Biochemist: The target is a putative quinol monooxygenase from Geminicoccus: MITITAIIRAKPGHEEEVHQALLLSGSEGSAHEPGTLGYHVGRAVEDPAVFTTYERFASRQAMDLHNATTGKRFFDAVGHLLDGAPTFAVCEEIWVK

The starting nanobody, numbered sequentially, is: QVQLQESGGGLVQAGGSLRLSCAASERAFRLIAMGWFRQAPGREREFLAQIIVIYGLTYYAESVKDRTTISRDNAKNTVYLEMNNLNADDTGIYFCAASGISSGNSPSSFDYWGQGTQVTVSS

Co-folded model of the target and the binder:
């Protein structure tokens, strides 16, 4: 099980565009990527410009497919509207309740 | 294992430009991010720029963004740093860095480091 945890900040005035693009990424991943087992999107309670993802993939190959398709589409659409580089880590799940 | 080799350092006059390159080993295509840091004498390593390899996105430190460009040659596994309008504060050792696991603006976000190349700006 491979995961991505990301923190994404929208530029001022572009929060809703990034919001909608993340929702589209979640729905497209769920519909078309059988190896994408989870796609969880959060929005920071105190800062409407900040979003998080927790993405779960069956394998590294499944993650690579997601990044090359849905991930690329997301960044093609709104990458220029982000305030700085996303922070993310590629992980193995160590513990799940 | 990734090995990084910087080149293009040396002596530059104030107001001039630098162009550094960083050649990565054959496994560089598995990297998430590549970037450039510098270390002035007596200072900690400072983030300059990075490229998120799989998306081609570039990010810059605010202090240098107006005069700095990072780019990548996909065919050669090489990342470049151009910086214009140099001044004495730009003197230091310039490091190429890469990550296979994470991204971010901190040195701790990067797993692999080159040996560094000295850039000296004369006034």

Structural biologist: Every structure and outcome here comes from computation, not from an experiment.

Biochemist: The first round is I54F, in the binder's CDR2. Is it predicted to improve binding, or is it a liability?

Structural biologist: Neither; it comes out neutral. Ile54 only grazes the target's helical Asn67, and the larger Phe rests against it. But binder Ser103 stops packing on target Phe88, which may offset the gain. The starting design remains the baseline.

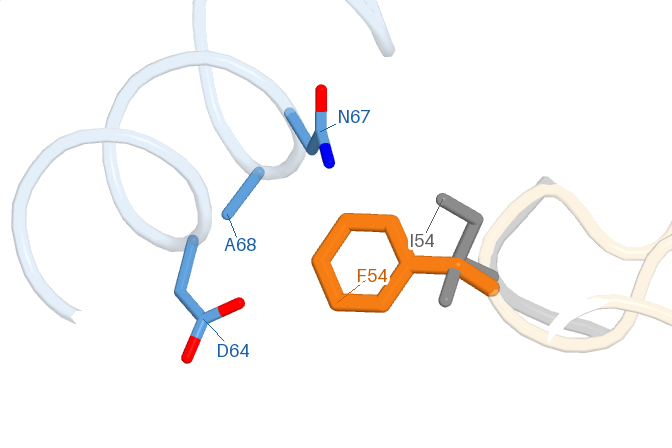
I54F near target Asp64, Asn67 and Ala68, with the old side chain gray, the new one orange and target residues blue. These views use one predicted model apiece and draw its polar contacts as dashes; the text counts only contacts that most of the models share.

Biochemist: What is the expected affinity change for I32P/Y55W, in CDR1 and CDR2?

Structural biologist: An increase, so this becomes the baseline. Tyr55 lies against target Asn67 and Phe75. Trp keeps both, hydrogen-bonds to Asn67 and reaches Pro86 and Phe88, bridging helix and strand. Pro32 retains the isoleucine's contact with target Phe88 but loses Val90. The pose shifts, too: binder Ser102 pairs with the Phe88 backbone, while Tyr59 and Ser103 let go of target Pro86. The broad indole is a plausible contributor, but neither swap can be credited alone.

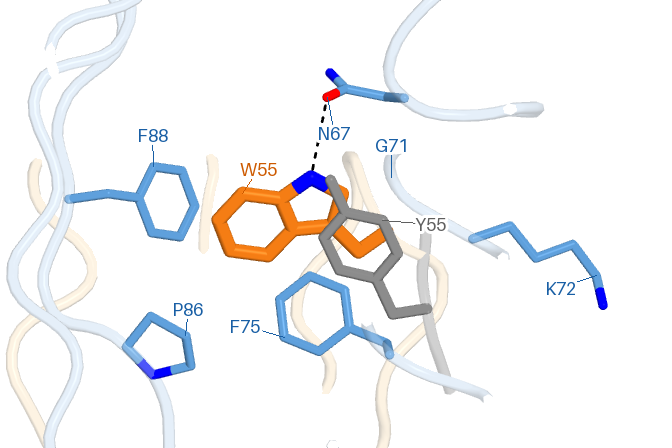
Y55W with target Asn67, Gly71, Lys72, Phe75, Pro86 and Phe88.

Biochemist: If W55L/S102F went into CDR2 and CDR3, would the modelled complex be more or less stable?

Structural biologist: Much less stable, with no reliable binding geometry. Leu cannot supply the indole's hydrogen bond or breadth, and Phe adds bulk where Ser102 sits against the target strand. Either could be responsible, and both are discarded.

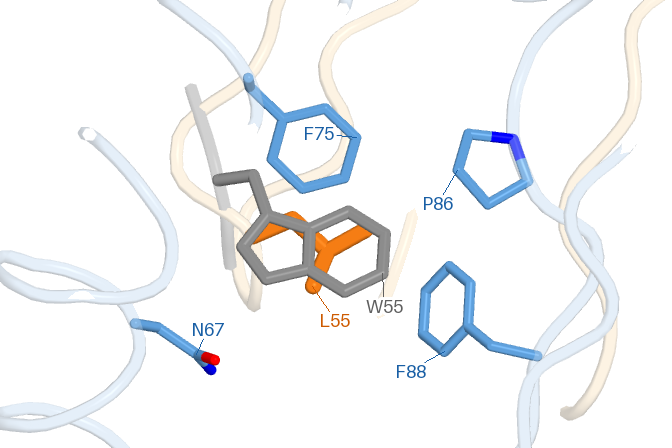
W55L with target Asn67, Phe75, Pro86 and Phe88.

Biochemist: Tell me what Q50S/Y59F, both in CDR2, does to predicted affinity.

Structural biologist: Lowers it, so the baseline stays. Position 50 has no consistent target contact as Gln or Ser. Tyr59 touches Ala85 in a target loop, and Phe adds Gly84. Those contacts don't explain the decline.

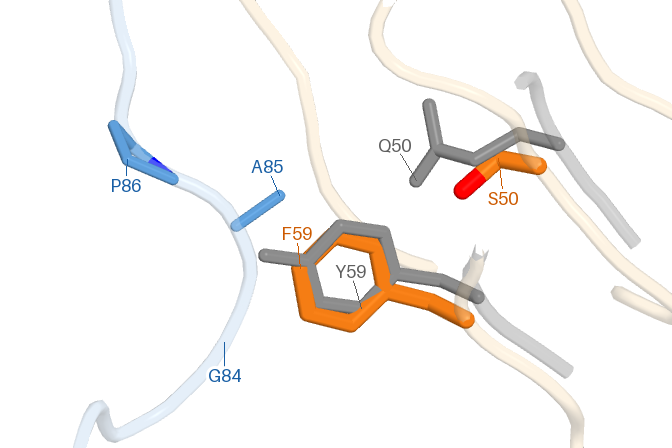
Y59F and Q50S with target Gly84, Ala85 and Pro86.

Biochemist: Should L57I/S103R, in CDR2 and CDR3, help or hurt modelled binding?

Structural biologist: Neither, and it isn't kept. Ile covers target Phe75 as Leu does, one branched hydrocarbon replacing another. Arg103, like the serine, only brushes target Thr87.

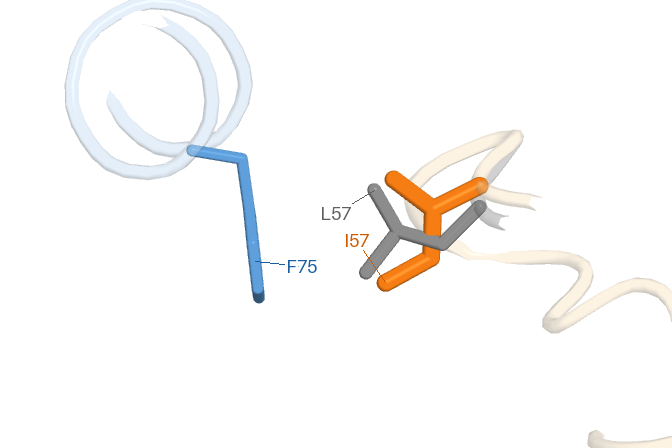
L57I beside target Phe75.

Biochemist: What affinity change is expected from L57V?

Structural biologist: None to speak of. The shorter Val still reaches target Phe75, and binder Ile54 picks up target Val90. A smaller branched side chain seems sufficient here, but we stay with Leu.

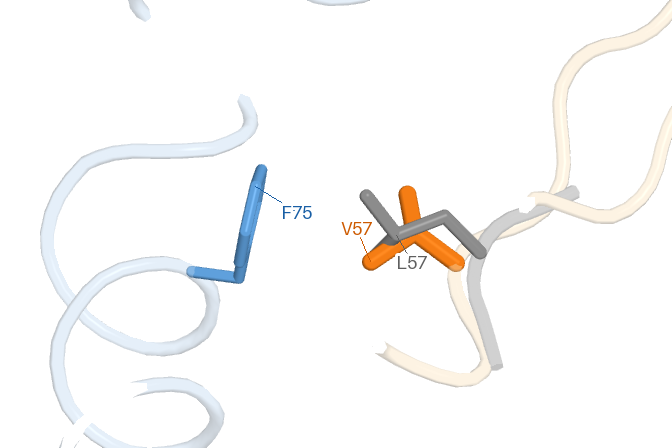
L57V beside target Phe75.

Biochemist: With L57D, is the predicted complex more or less stable?

Structural biologist: Far less stable, and no dependable pose emerges. Asp puts a carboxylate where Leu meets the ring of target Phe75. Shedding water from a charge against a nonpolar surface is costly, which probably explains it. Leu stays.

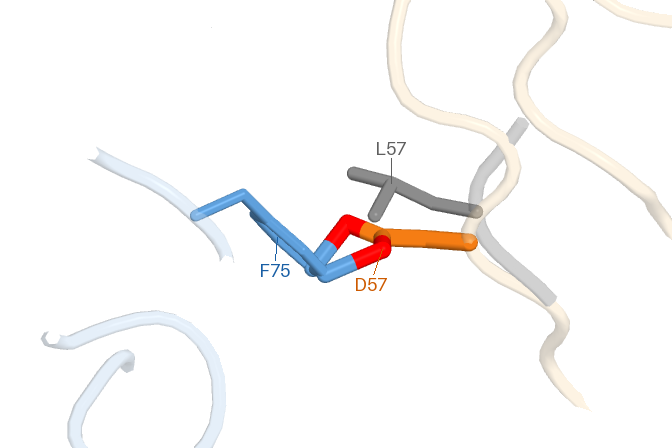
L57D beside target Phe75.

Biochemist: Tell me how L57W/Y59H affects computed affinity.

Structural biologist: It lowers it. Trp57 extends beyond target Phe75 to Gly79 and Ala85, while His59 gives up the tyrosine's Ala85 contact and just skims Gly84. Binder Ser102 gains a hydrogen bond to the target's Pro86 backbone, yet the pair falls short and is dropped. Trp may be displacing its neighbor from the loop.

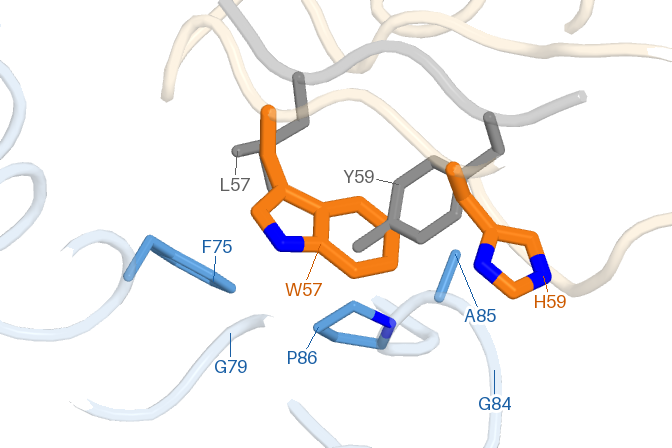
L57W and Y59H with target Phe75, Gly79, Gly84, Ala85 and Pro86.

Biochemist: Next is S102G/N105Q, both in CDR3. A predicted improvement, or a liability?

Structural biologist: An improvement, and the new baseline. Gly102 loses the serine's packing on target Phe88 but keeps the backbone hydrogen bond, and binder Ser103 settles onto target Thr87. Neither Asn nor Gln at 105 steadily touches the target. Glycine's flexibility may help the loop fit along the strand, though these swaps aren't separated.

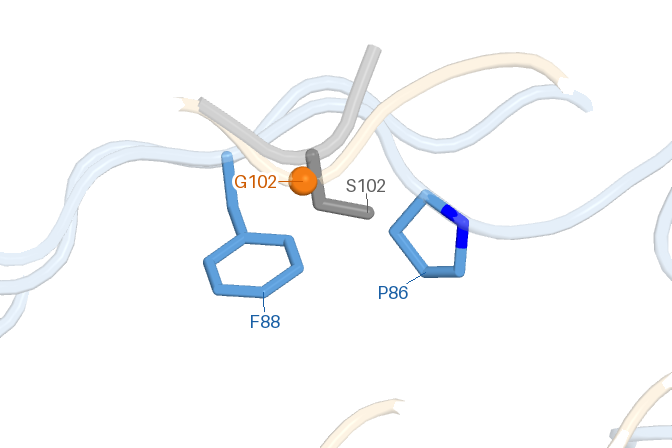
S102G with target Pro86 and Phe88.

Biochemist: What is the expected affinity change for P32R?

Structural biologist: A large decrease, without a convincing docked arrangement. Pro32 offers a compact, nonpolar surface to target Phe88. A long, charged Arg probably fits that spot poorly and may also reshape CDR1. Pro is retained.

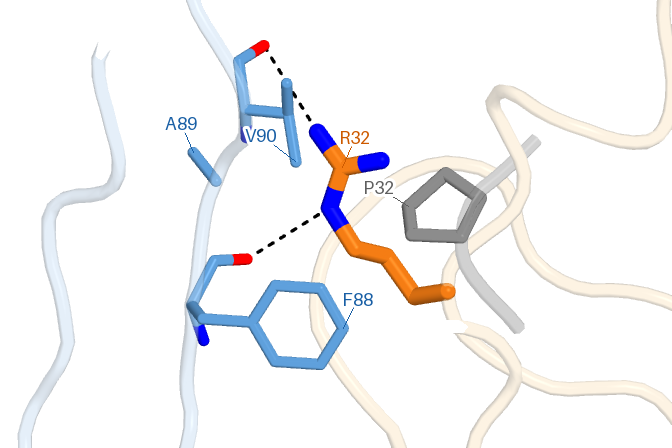
P32R with target Phe88, Ala89 and Val90.

Biochemist: Would I54Y/W55L make the modelled complex more or less stable?

Structural biologist: Much less stable; the pose becomes uncertain, and the baseline stands. Ile54 now rests on target Phe88 and Val90, so Tyr brings a hydroxyl toward a greasy patch, while Leu55 removes the bridging indole. W55L is common to this round and an earlier large drop, making it a suspect, but it never appears alone.

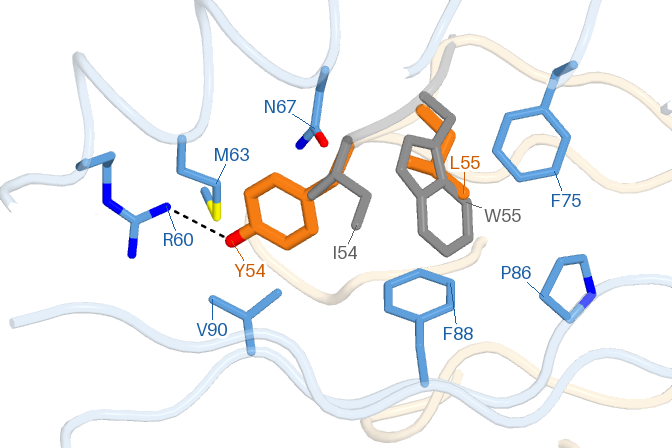
W55L and I54Y with target Arg60, Met63, Asn67, Phe75, Pro86, Phe88 and Val90.

Biochemist: Tell me what I101V, in CDR3, does to predicted affinity.

Structural biologist: Leaves it essentially unchanged. Ile101 lightly touches target Thr87 and Phe88, and Val brushes only Phe88. Binder Ser103 also loses its packing on Thr87. The missing methyl seems to matter little, and we keep Ile.

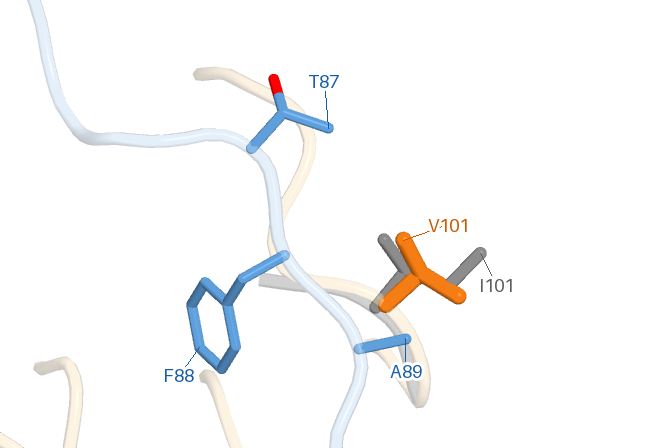
I101V with target Thr87, Phe88 and Ala89.

Biochemist: Is L57W by itself expected to improve binding, or is it a liability?

Structural biologist: It's a liability, so Leu remains. Trp57 adds target Phe74 and Pro86 to the Phe75 contact, but binder Trp55 loses Phe75. The indoles may be competing for the same surface.

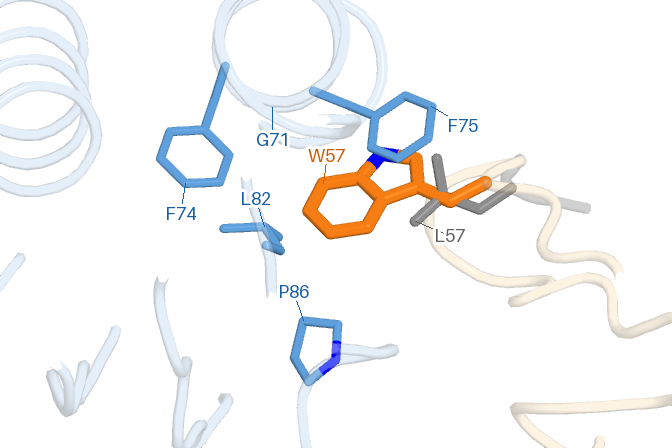
L57W with target Gly71, Phe74, Phe75, Leu82 and Pro86.

Biochemist: And the expected affinity change for L57M?

Structural biologist: A steep decrease, so it is set aside. Met keeps target Phe75 and adds Pro86, while binder Arg30 comes near target Arg60. Charge repulsion or methionine's floppier chain could contribute, but the contacts don't account for so large a loss.

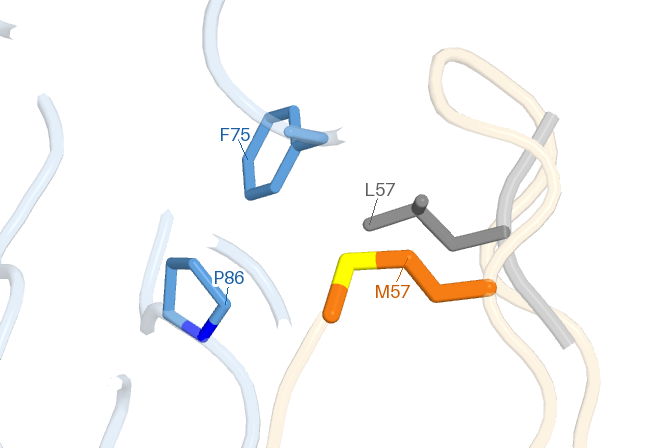
L57M with target Phe75 and Pro86.

Biochemist: If G102D went in, would the computed complex be more or less stable?

Structural biologist: Far less stable. Gly102 makes a backbone hydrogen bond with target Phe88; Asp loses it and hardly reaches that residue. A charged side chain probably keeps the loop from lying close to the strand. Gly stays.

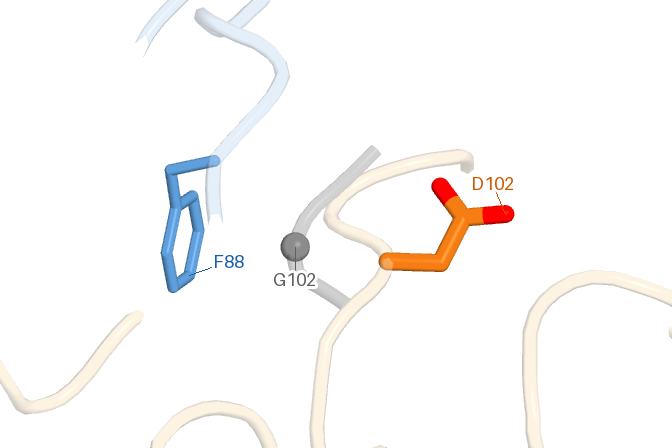
G102D beside target Phe88.

Biochemist: Tell me what I54F does to predicted affinity on the current baseline.

Structural biologist: Raises it greatly, making this the baseline. Phe keeps the isoleucine's contacts with target Phe88 and Val90 and extends to Met63 and Asn67 on the helix. Binder Val53 gains target Phe88, and Trp55 gains Gly71. The gain comes despite Gly102 losing its backbone bond and binder Arg30 approaching target Arg60. This swap is neutral in the starting design, so the intervening changes probably position the ring to span helix and strand.

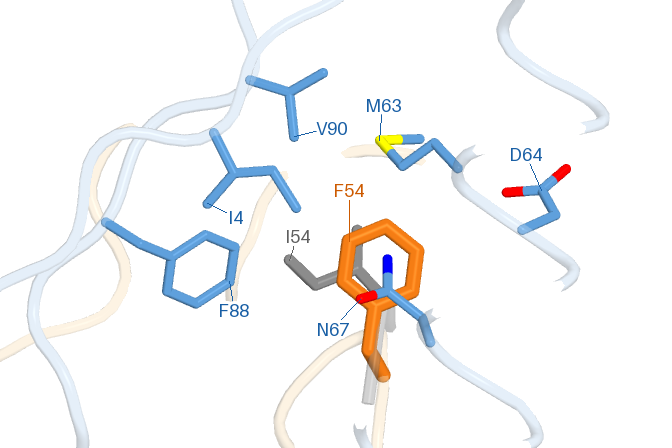
I54F with target Ile4, Met63, Asp64, Asn67, Phe88 and Val90.

Biochemist: Is V53F/W55M, in CDR2, a predicted improvement or a liability?

Structural biologist: A severe liability, with no trustworthy pose, so it isn't adopted. Phe53 may crowd target Phe88, where Val fits, and Met55 lacks the indole's flat face and its hydrogen-bond donor for target Asn67. Their effects can't be told apart.

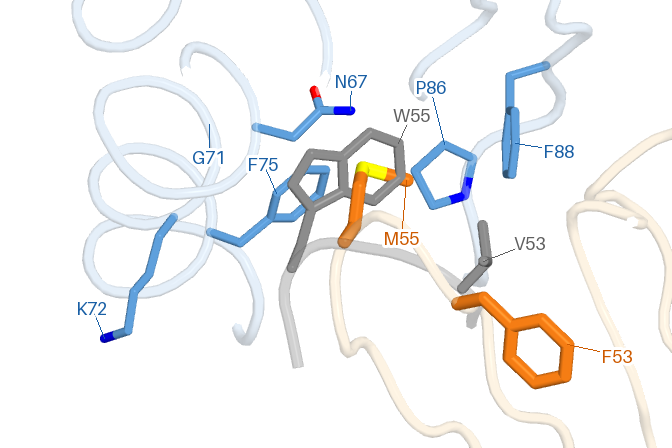
W55M and V53F with target Asn67, Gly71, Lys72, Phe75, Pro86 and Phe88.

Biochemist: Which design comes out best overall?

Structural biologist: The one carrying I32P/I54F/Y55W/S102G/N105Q, which has a confidently modelled interface and is predicted to bind far better than the start: QVQLQESGGGLVQAGGSLRLSCAASERAFRLPAMGWFRQAPGREREFLAQIIVFWGLTYYAESVKDRTTISRDNAKNTVYLEMNNLNADDTGIYFCAASGIGSGQSPSSFDYWGQGTQVTVSS

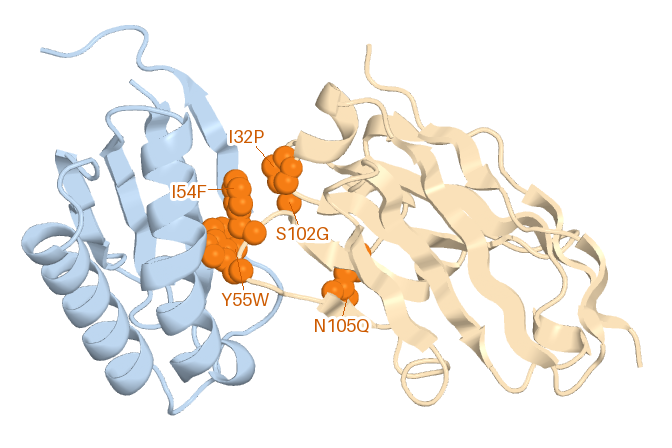
The whole final complex, with the target pale blue, the binder pale orange and side chains that differ from the start as orange spheres.

Biochemist: So what does this target want from a binder?

Structural biologist: The predictions favor nonpolar coverage of the surface between the target's helical Met63, Asn67 and Phe75 and its strand residues Phe88 and Val90. Binder Phe54 and Trp55 span it, with Trp also hydrogen-bonding to Asn67, though Phe54 pays off only alongside the other retained swaps. Pro32, Ile52 and Val53 gather around target Phe88. Position 57 suits a branched aliphatic residue against target Phe75, whether Leu, Ile or Val, and Tyr59 covers the target loop at Gly84 and Ala85.

In CDR3, they favor a small residue at 102 and a close approach to the strand: in the final model, Ile101 pairs with the target's Phe88 backbone and Ser103 hydrogen-bonds to Thr87.

They argue against Arg at 32, Asp at 57 or 102, and Trp or Met at 57. Replacing Trp55 also looks risky, although every such variant carries a second swap. Extra contacts alone are no guide: the predictions favor side chains that fit together with their neighbors.